# Tuning a minibinder against photosystem reaction center subunit H

The starting design is an 82-residue minibinder whose fourth strand pairs, backbone to backbone, with a strand of its target, photosystem reaction center subunit H from Clostridium. Its helix lies along that strand and the target's C-terminal tail, while its other strands and loops meet several charged side chains.

Target sequence: MYKSSDFIYMDVVNIEGETLGYINDILINFHKKQILGFSVTPYKLLRKNFNVLKEDIIYHNKNMVVKSINKGKYLKFSDIKKIYVINKNSEVIGIVKDIIFEEKEFKLKGIVVAKNISSLLKERNIFIAKEMILGEKNMFYIGENKKFQLVCVPSTKKNIKKFSSI

Starting binder: GSTMEYDEKANTVEYENHIKFEGEWYHAIIDYDVDRGMHWVFLYDMSEDGKLIPKKKLKKLAKKAAKIFEKEYVDFVEEYNQ

Backbone model:
């Protein structure tokens, strides 16, 4: 599982080894619960920001290596960060602090919501992304007000059976 | 009951269940990465609205949820592969 800090400020390098810029934002299709890619601030002066779509990422670790760039316009994480989250009873339950997305297809899994400044001190208030609807000015939570915590556990290992086609 | 859904493109399994641990009920959602053998476990304490599960208990609870999932996963994969 990734969060925004796993990518923000990561250098972007082309296949020729030229460092193009650094990631400044995350591109989202919120309706489809998909991360589309990243917005990049170029290192070259007087150049406009550009994007890298996930299908154009060859690999990433310390740096991200890409085969192509994109000039499209997309919803950004910065556009939804700090907007209010409102439940079915029209009550404000917090603000959007972060997103949680999975590593394989960059599916959006969770939204981190903070109620106030004191909730910044540790605890992750994760809401399931499928239960969130993005409105024009705020986000609507249609679920049962469940605040999840997230932890990773490796397989108990046994010969984990794999899916096969037909 | 539990639910289990396979995403063929991602090679991931999403699982949802309610589990009992030390006399309390927990809602568990697992995102399982088949390739890496890793469970991402979302946990909610159903006995208290939004109550925080202590880190030590959280790890134990996630391990239990993963074990329950893995038993059901074996049957699910076998049925899929038939």
């Amino acid at each position: 599982m990734y969060k925004s800090s796993d990518f923000i400020y990561m250098d972007v390098v082309n296949i020729e080894g030229e460092t193009l810029g650094y990631i400044n934002d995350i591109l989202i299709n919120f309706h489809k619960k998909q991360i589309l890619g990243f917005s990049v601030t170029p290192y070259k002066l007087l150049r406009k920001n550009f994007n890298v779509l996930k299908e154009d990422i060859i690999y990433h670790n310390k740096n991200m290596v890409v085969k192509s760039i994109n000039k499209g316009k997309y919803l950004k994480f910065s556009d939804i960060k700090k907007i209010y989250v409102i439940n079915k009873n029209s009550e404000v339950i917090g603000i959007v602090k972060d997103i949680i997305f999975e590593e394989k297809e960059f599916k959006l899994k969770g939204i981190v919501v903070a109620k106030n400044i004191s909730s910044l001190l540790k605890e992750r208030n994760i809401f399931i992304a499928k239960e969130m609807i993005l409105g024009e000015k705020n986000m609507f939570y249609i679920g049962e007000n469940k605040k999840f915590q997230l932890v990773c556990v490796p397989s108990t290992k046994k010969n984990i059976k794999k899916f096969s086609s037909i | 009951g539990s639910t289990m859904e396979y995403d063929e493109k991602a090679n991931t399994v999403e699982y949802e269940n309610h589990i009992k641990f030390e006399g309390e009920w927990y809602h568990a959602i697992i995102d399982y990465d088949v390739d890496r053998g890793m469970h991402w476990v979302f946990l909610y304490d159903m006995s208290e609205d939004g109550k925080l599960i202590p880190k030590k208990k959280l790890k134990k609870l996630a391990k239990k949820a993963a074990k329950i999932f893995e038993k059901e996963y074996v049957d699910f994969v076998e049925e899929y592969n038939q």

All structures and binding changes here are computed, and none has been checked by measurement. Each trial modifies the best design so far, called the template, and is compared with it.

## 1. A62Y

Binder Ala62, in the helix, only grazes target Val151 and Val153. The predicted outcome of A62Y is a large loss of binding.

Tyrosine presses against both valines, but binder Met38 loses target Cys152 and binder Leu58 loses target Gln149. The ring is probably too bulky for the space between helix and target strand. The template stays.

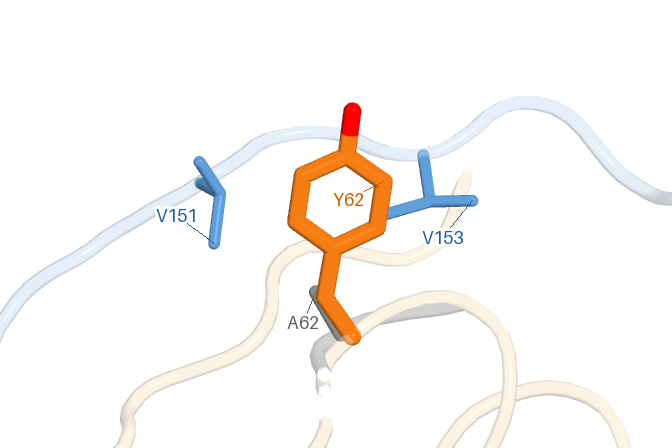
A62Y beside target Val151 and Val153, with the old side chain gray, the new one orange and target residues blue. In every panel, a dashed line is a polar contact in that particular model; only those that persist from model to model count as bonds in the text.

## 2. V34R+Y73R

Binder loop residue Val34 and helix residue Tyr73 both touch target Phe163, and the tyrosine also contacts target Ile160 and Lys161. The pair is predicted to leave affinity about the same, and is not kept.

Both arginines hydrogen-bond to backbone farther along the target's tail. Several contacts with Phe163 disappear, but new ones from the helix to it and to target Ile166 may compensate.

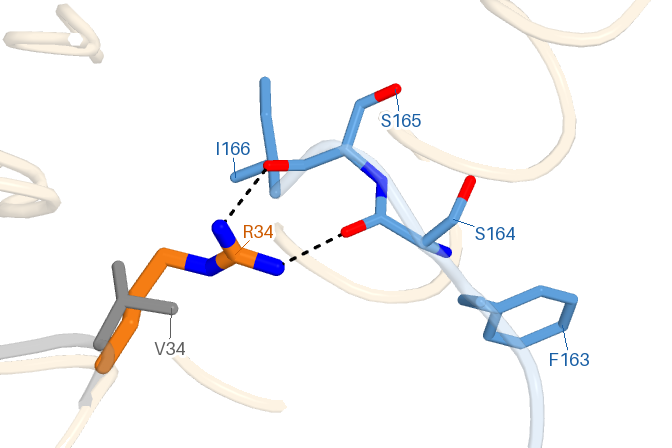
V34R with target Phe163 through Ile166.

## 3. H39S+K51P

Binder His39, on strand 4, pairs with target Val153 and rests against it and Ser155. Binder loop residue Lys51 brushes target Gln149. With H39S+K51P in place, the modelled binder engages the target better, and becomes the template.

Serine keeps the backbone pairing, binder Glu70 settles against target Ser155, and proline just reaches target Arg124. Less crowding or a stiffer loop could explain the gain, but neither change is tested alone.

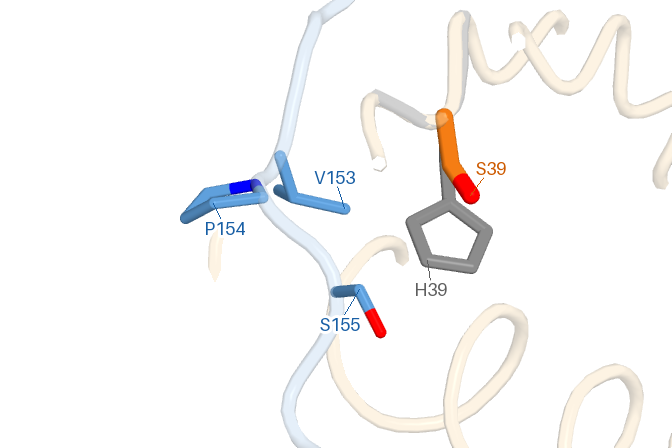
H39S with target Val153, Pro154 and Ser155.

## 4. A10H+E70Y

Binder Ala10, in a loop, contacts target Lys104 and Glu105, while Glu70 on the helix hydrogen-bonds to target Ser155 and Thr156. With both changes present, the binder's hold is expected to loosen, so neither is kept.

Histidine adds a hydrogen bond to Glu105, which loses its salt bridge to binder Lys9. Tyrosine shifts to target Lys157 and Lys161. Either rearrangement could be responsible.

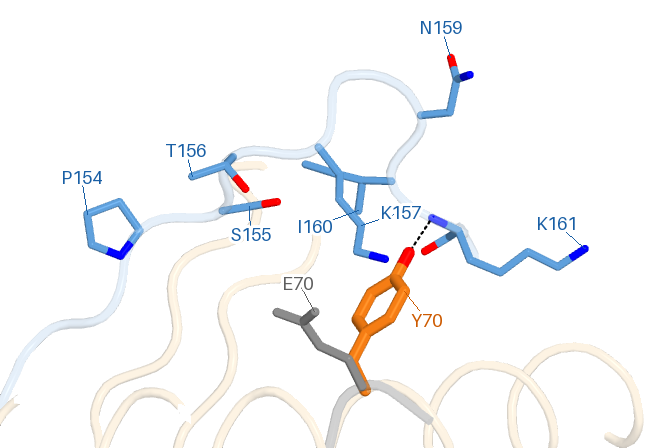
E70Y with the target tail, including Ser155, Thr156, Lys157 and Lys161.

## 5. E14M+Y32F

Binder Glu14, on strand 2, forms salt bridges with target Lys109 and Lys130. Binder Tyr32, on strand 3, skims target Ser155 and Ile160. With E14M+Y32F, the binder is predicted to grip worse, and the template stands.

Phenylalanine sits against Ile160, but methionine hardly reaches Lys109. Removing the charge that complements the lysines is the likely cost, though Y32F may contribute.

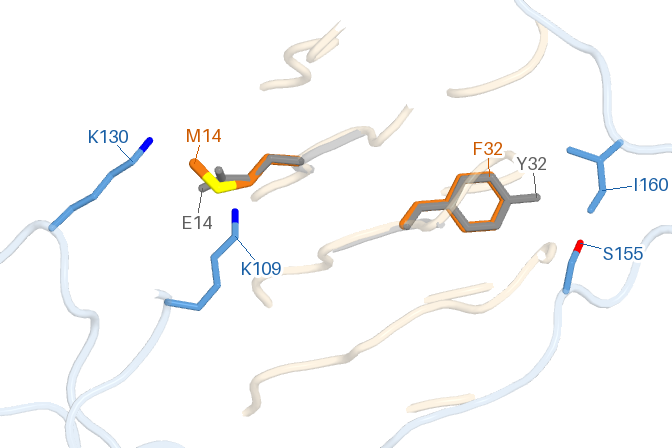
E14M and Y32F with target Lys109, Lys130, Ser155 and Ile160.

## 6. V41I+E70D

Binder Val41, on strand 4, pairs with target Val151, and binder Glu70 bonds to target Ser155 and Thr156. Calculations indicate that V41I+E70D is neutral toward complex formation, so it is set aside.

Isoleucine keeps the pairing and reaches target Val153, while the shorter aspartate has no lasting target contact. Either the glutamate's bonds matter little or the added packing offsets their loss.

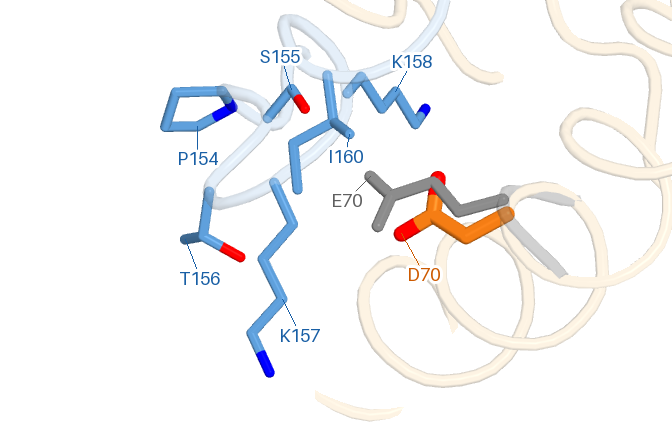
E70D with the target loop around Ser155 and Thr156.

## 7. S39M+L43I

On strand 4, binder Ser39 and Leu43 pair with the backbone of target Val153 and Gln149, respectively. The computed outcome is a loss of binding, and both changes are dropped.

Both pairings survive. Methionine lies against target Val153 and Ser155, while binder Glu70 loses its packing against Ser155 and binder Met38 leaves target Cys152. The longer side chain may displace its neighbours, or the branched isoleucine may fit poorly.

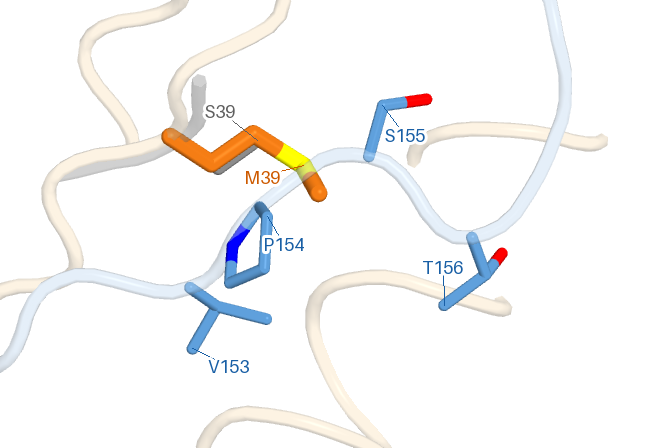
S39M with target Val153 through Thr156.

## 8. Y44A

Binder Tyr44, on strand 4, leans on target Lys146, Lys147 and Phe148. Y44A boosts predicted affinity and joins the template.

Alanine retains only Phe148, but binder Ser39 and Ala66 now close onto target Val153. Removing the ring plausibly lets the binder seat better along the target strand.

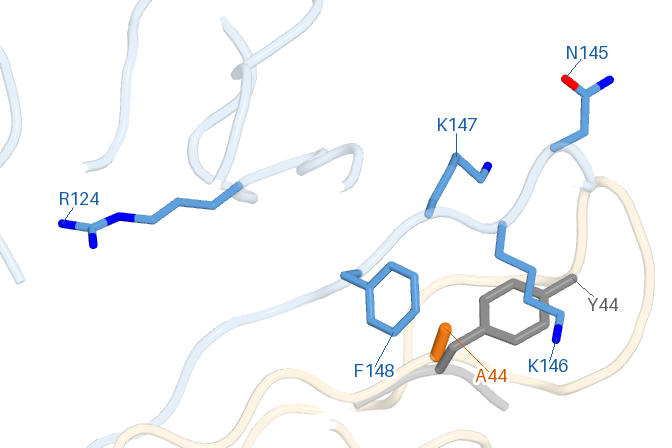
Y44A with target Lys146, Lys147 and Phe148.

## 9. M46D+E48P

In the binder loop after strand 4, Met46 has no consistent target partner and Glu48 lightly touches target Glu144. With M46D+E48P in place, the target is predicted to be engaged better, so both are carried forward.

Aspartate makes a salt bridge and a backbone hydrogen bond with target Lys146. Proline stays at the fringe, near target Glu144 and Asn145. Charge pairing is a plausible reason, although proline may also help by restraining the loop.

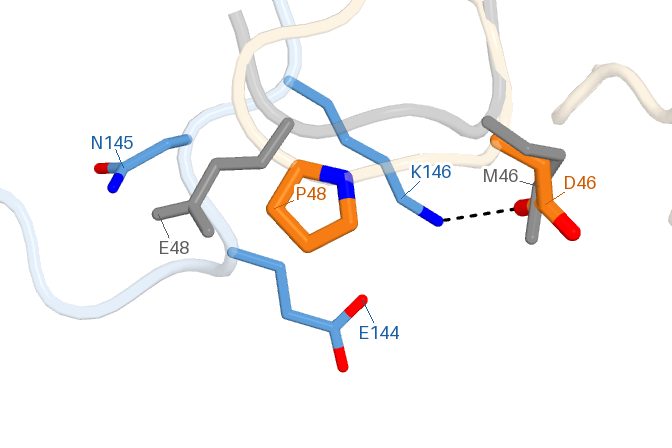
M46D and E48P with target Glu144, Asn145 and Lys146.

## 10. E14D+L52S

Binder Glu14 bridges target Lys109 and Lys130, and binder loop residue Leu52 rests on target Lys147 and Gln149. Given these changes, the binder's hold is expected to stay much the same, and the template is retained.

Aspartate keeps the Lys109 salt bridge, while serine makes only glancing contacts. Taken with trial 5, this suggests that charge matters more than reach at position 14.

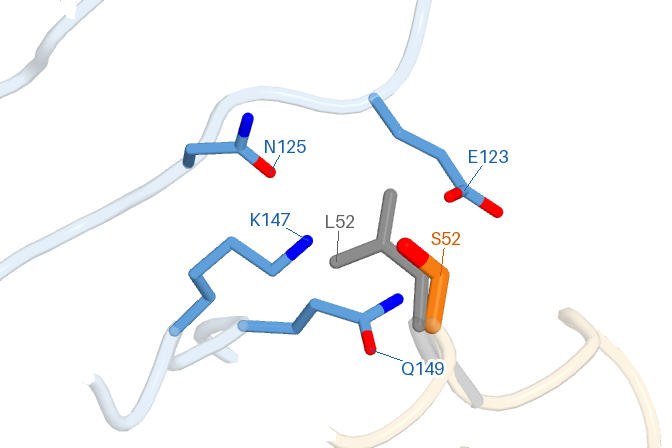
L52S with target Glu123, Asn125, Lys147 and Gln149.

## 11. S39I+L52Y

Binder Ser39 now both pairs with and nestles against target Val153, while binder Leu52 touches target Lys147 and Gln149. With S39I+L52Y, the modelled grip is about the same, and neither is adopted.

Isoleucine adds contact with target Ser155, and tyrosine reaches target Glu123 and the Arg124 backbone. Packing lost at binder Met38 and Phe42 may cancel these additions. Position 39 apparently need not always be small.

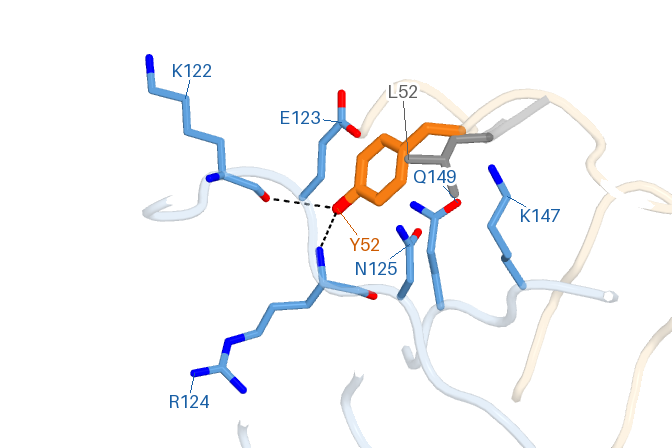
L52Y with target Glu123, Arg124, Lys147 and Gln149.

## 12. V41L

Binder Val41 meets target Val151 through backbone hydrogen bonding. By calculation, V41L neither favors nor disfavors the complex, so valine stays.

Leucine preserves the pairing and touches target Val153, but binder Ala66 loses that same partner. This looks like an even trade.

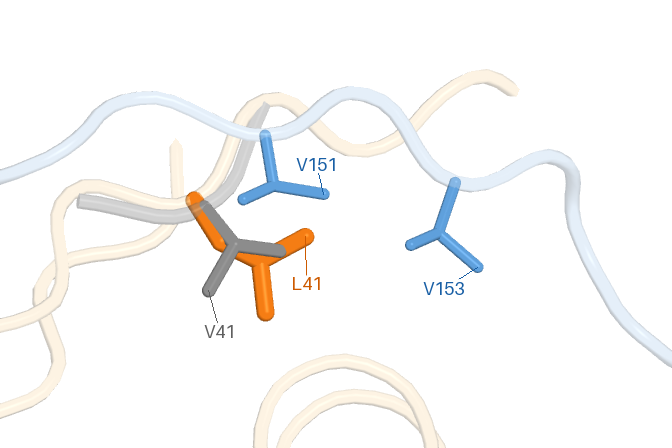
V41L with target Val151 and Val153.

## 13. V13L+F76W

Binder Val13 on strand 2 and Phe76 on the helix both contact target Phe163. The predicted outcome is no real change in binding, leaving the template as it is.

Tryptophan holds on to Phe163, leucine loses it, and binder Val77 and Glu78 let go of target Lys161. The contacts do not explain why these losses are tolerated.

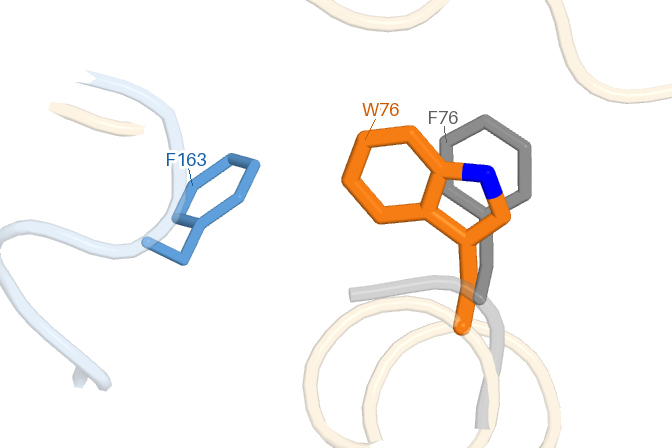
F76W with target Phe163.

## 14. F42M+L52V

Binder Phe42, on strand 4, sits among target Met1, Ile126, Ile128, Phe148 and Leu150. Binder Leu52 lies against target Lys147 and Gln149. F42M+L52V compromises predicted affinity and is discarded.

Methionine retains only Ile128 and Phe148, and valine moves to target Glu123. Since other pairs tolerate serine and tyrosine at position 52, poorer filling of the hydrophobic patch is the likelier cause, though it is not isolated.

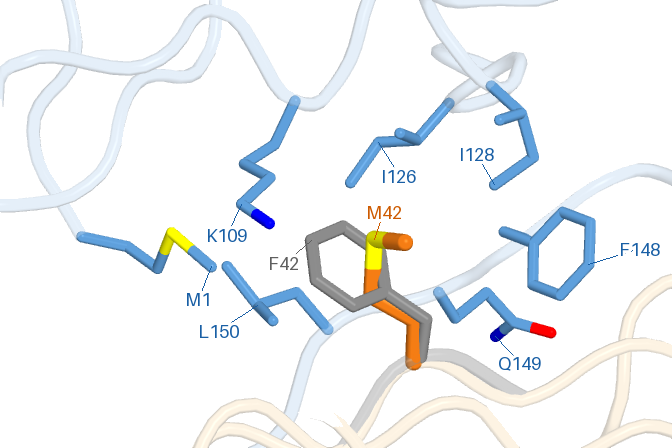
F42M with target Met1, Ile126, Ile128, Phe148 and Leu150.

## 15. N11D+E70H

Binder Asn11, on strand 2, grazes target Lys104 and Phe163, and binder Glu70 hydrogen-bonds to target Thr156. With N11D+E70H in place, predicted engagement roughly matches the template's, and the pair is not kept.

Aspartate remains peripheral, and histidine only brushes target Ser155. As in trial 6, the glutamate's hydrogen bonds appear dispensable.

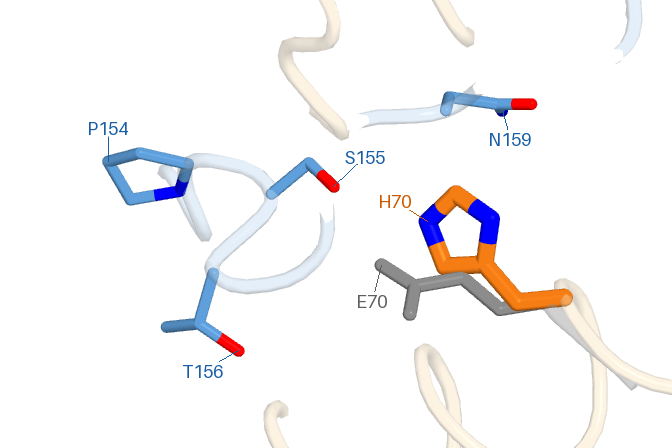
E70H with target Pro154, Ser155, Thr156 and Asn159.

## The resulting design and what the target wants

The best design comes from trial 9. It carries H39S+Y44A+M46D+E48P+K51P and is predicted to bind far better than the start, with a confidently modelled interface.

Final binder: GSTMEYDEKANTVEYENHIKFEGEWYHAIIDYDVDRGMSWVFLADDSPDGPLIPKKKLKKLAKKAAKIFEKEYVDFVEEYNQ

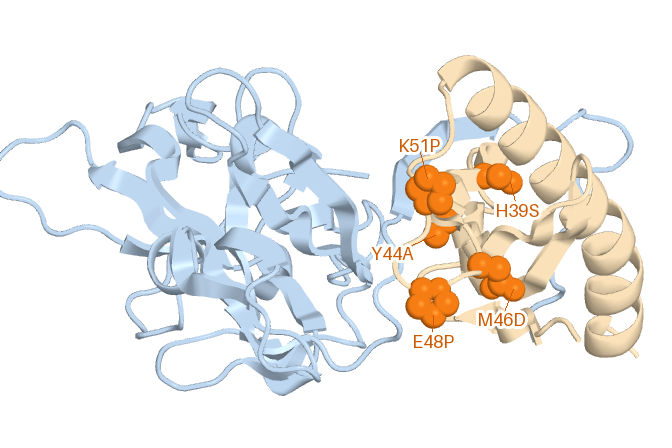
The final complex, with the target pale blue, the binder pale orange and side chains that differ from the start as orange spheres.

The predictions favor a binder whose residues 37 to 43 pair with the target backbone from Gln149 to Ser155. Large hydrophobic side chains, binder Trp40 and Phe42, cover the patch around target Leu150, while binder Tyr6, Tyr73, Phe76 and Tyr80 surround target Phe163 in a cluster that tolerates some rearrangement.

Beside the paired strands, the predictions favor alanine at binder positions 44 and 62. Serine at 39 and prolines at 48 and 51 belong to favorable pairs, with their individual shares unknown. Acidic residues at binder positions 14 and 46 appear to suit target Lys109 and Lys146, respectively. Positions 41, 52 and 70 allow some latitude.

For predicted binding, avoid a bulky ring at 62 above all, and be wary of removing the charge at 14 or the ring at 42. Extra contacts from a larger side chain often bring no computed benefit when its neighbours lose theirs.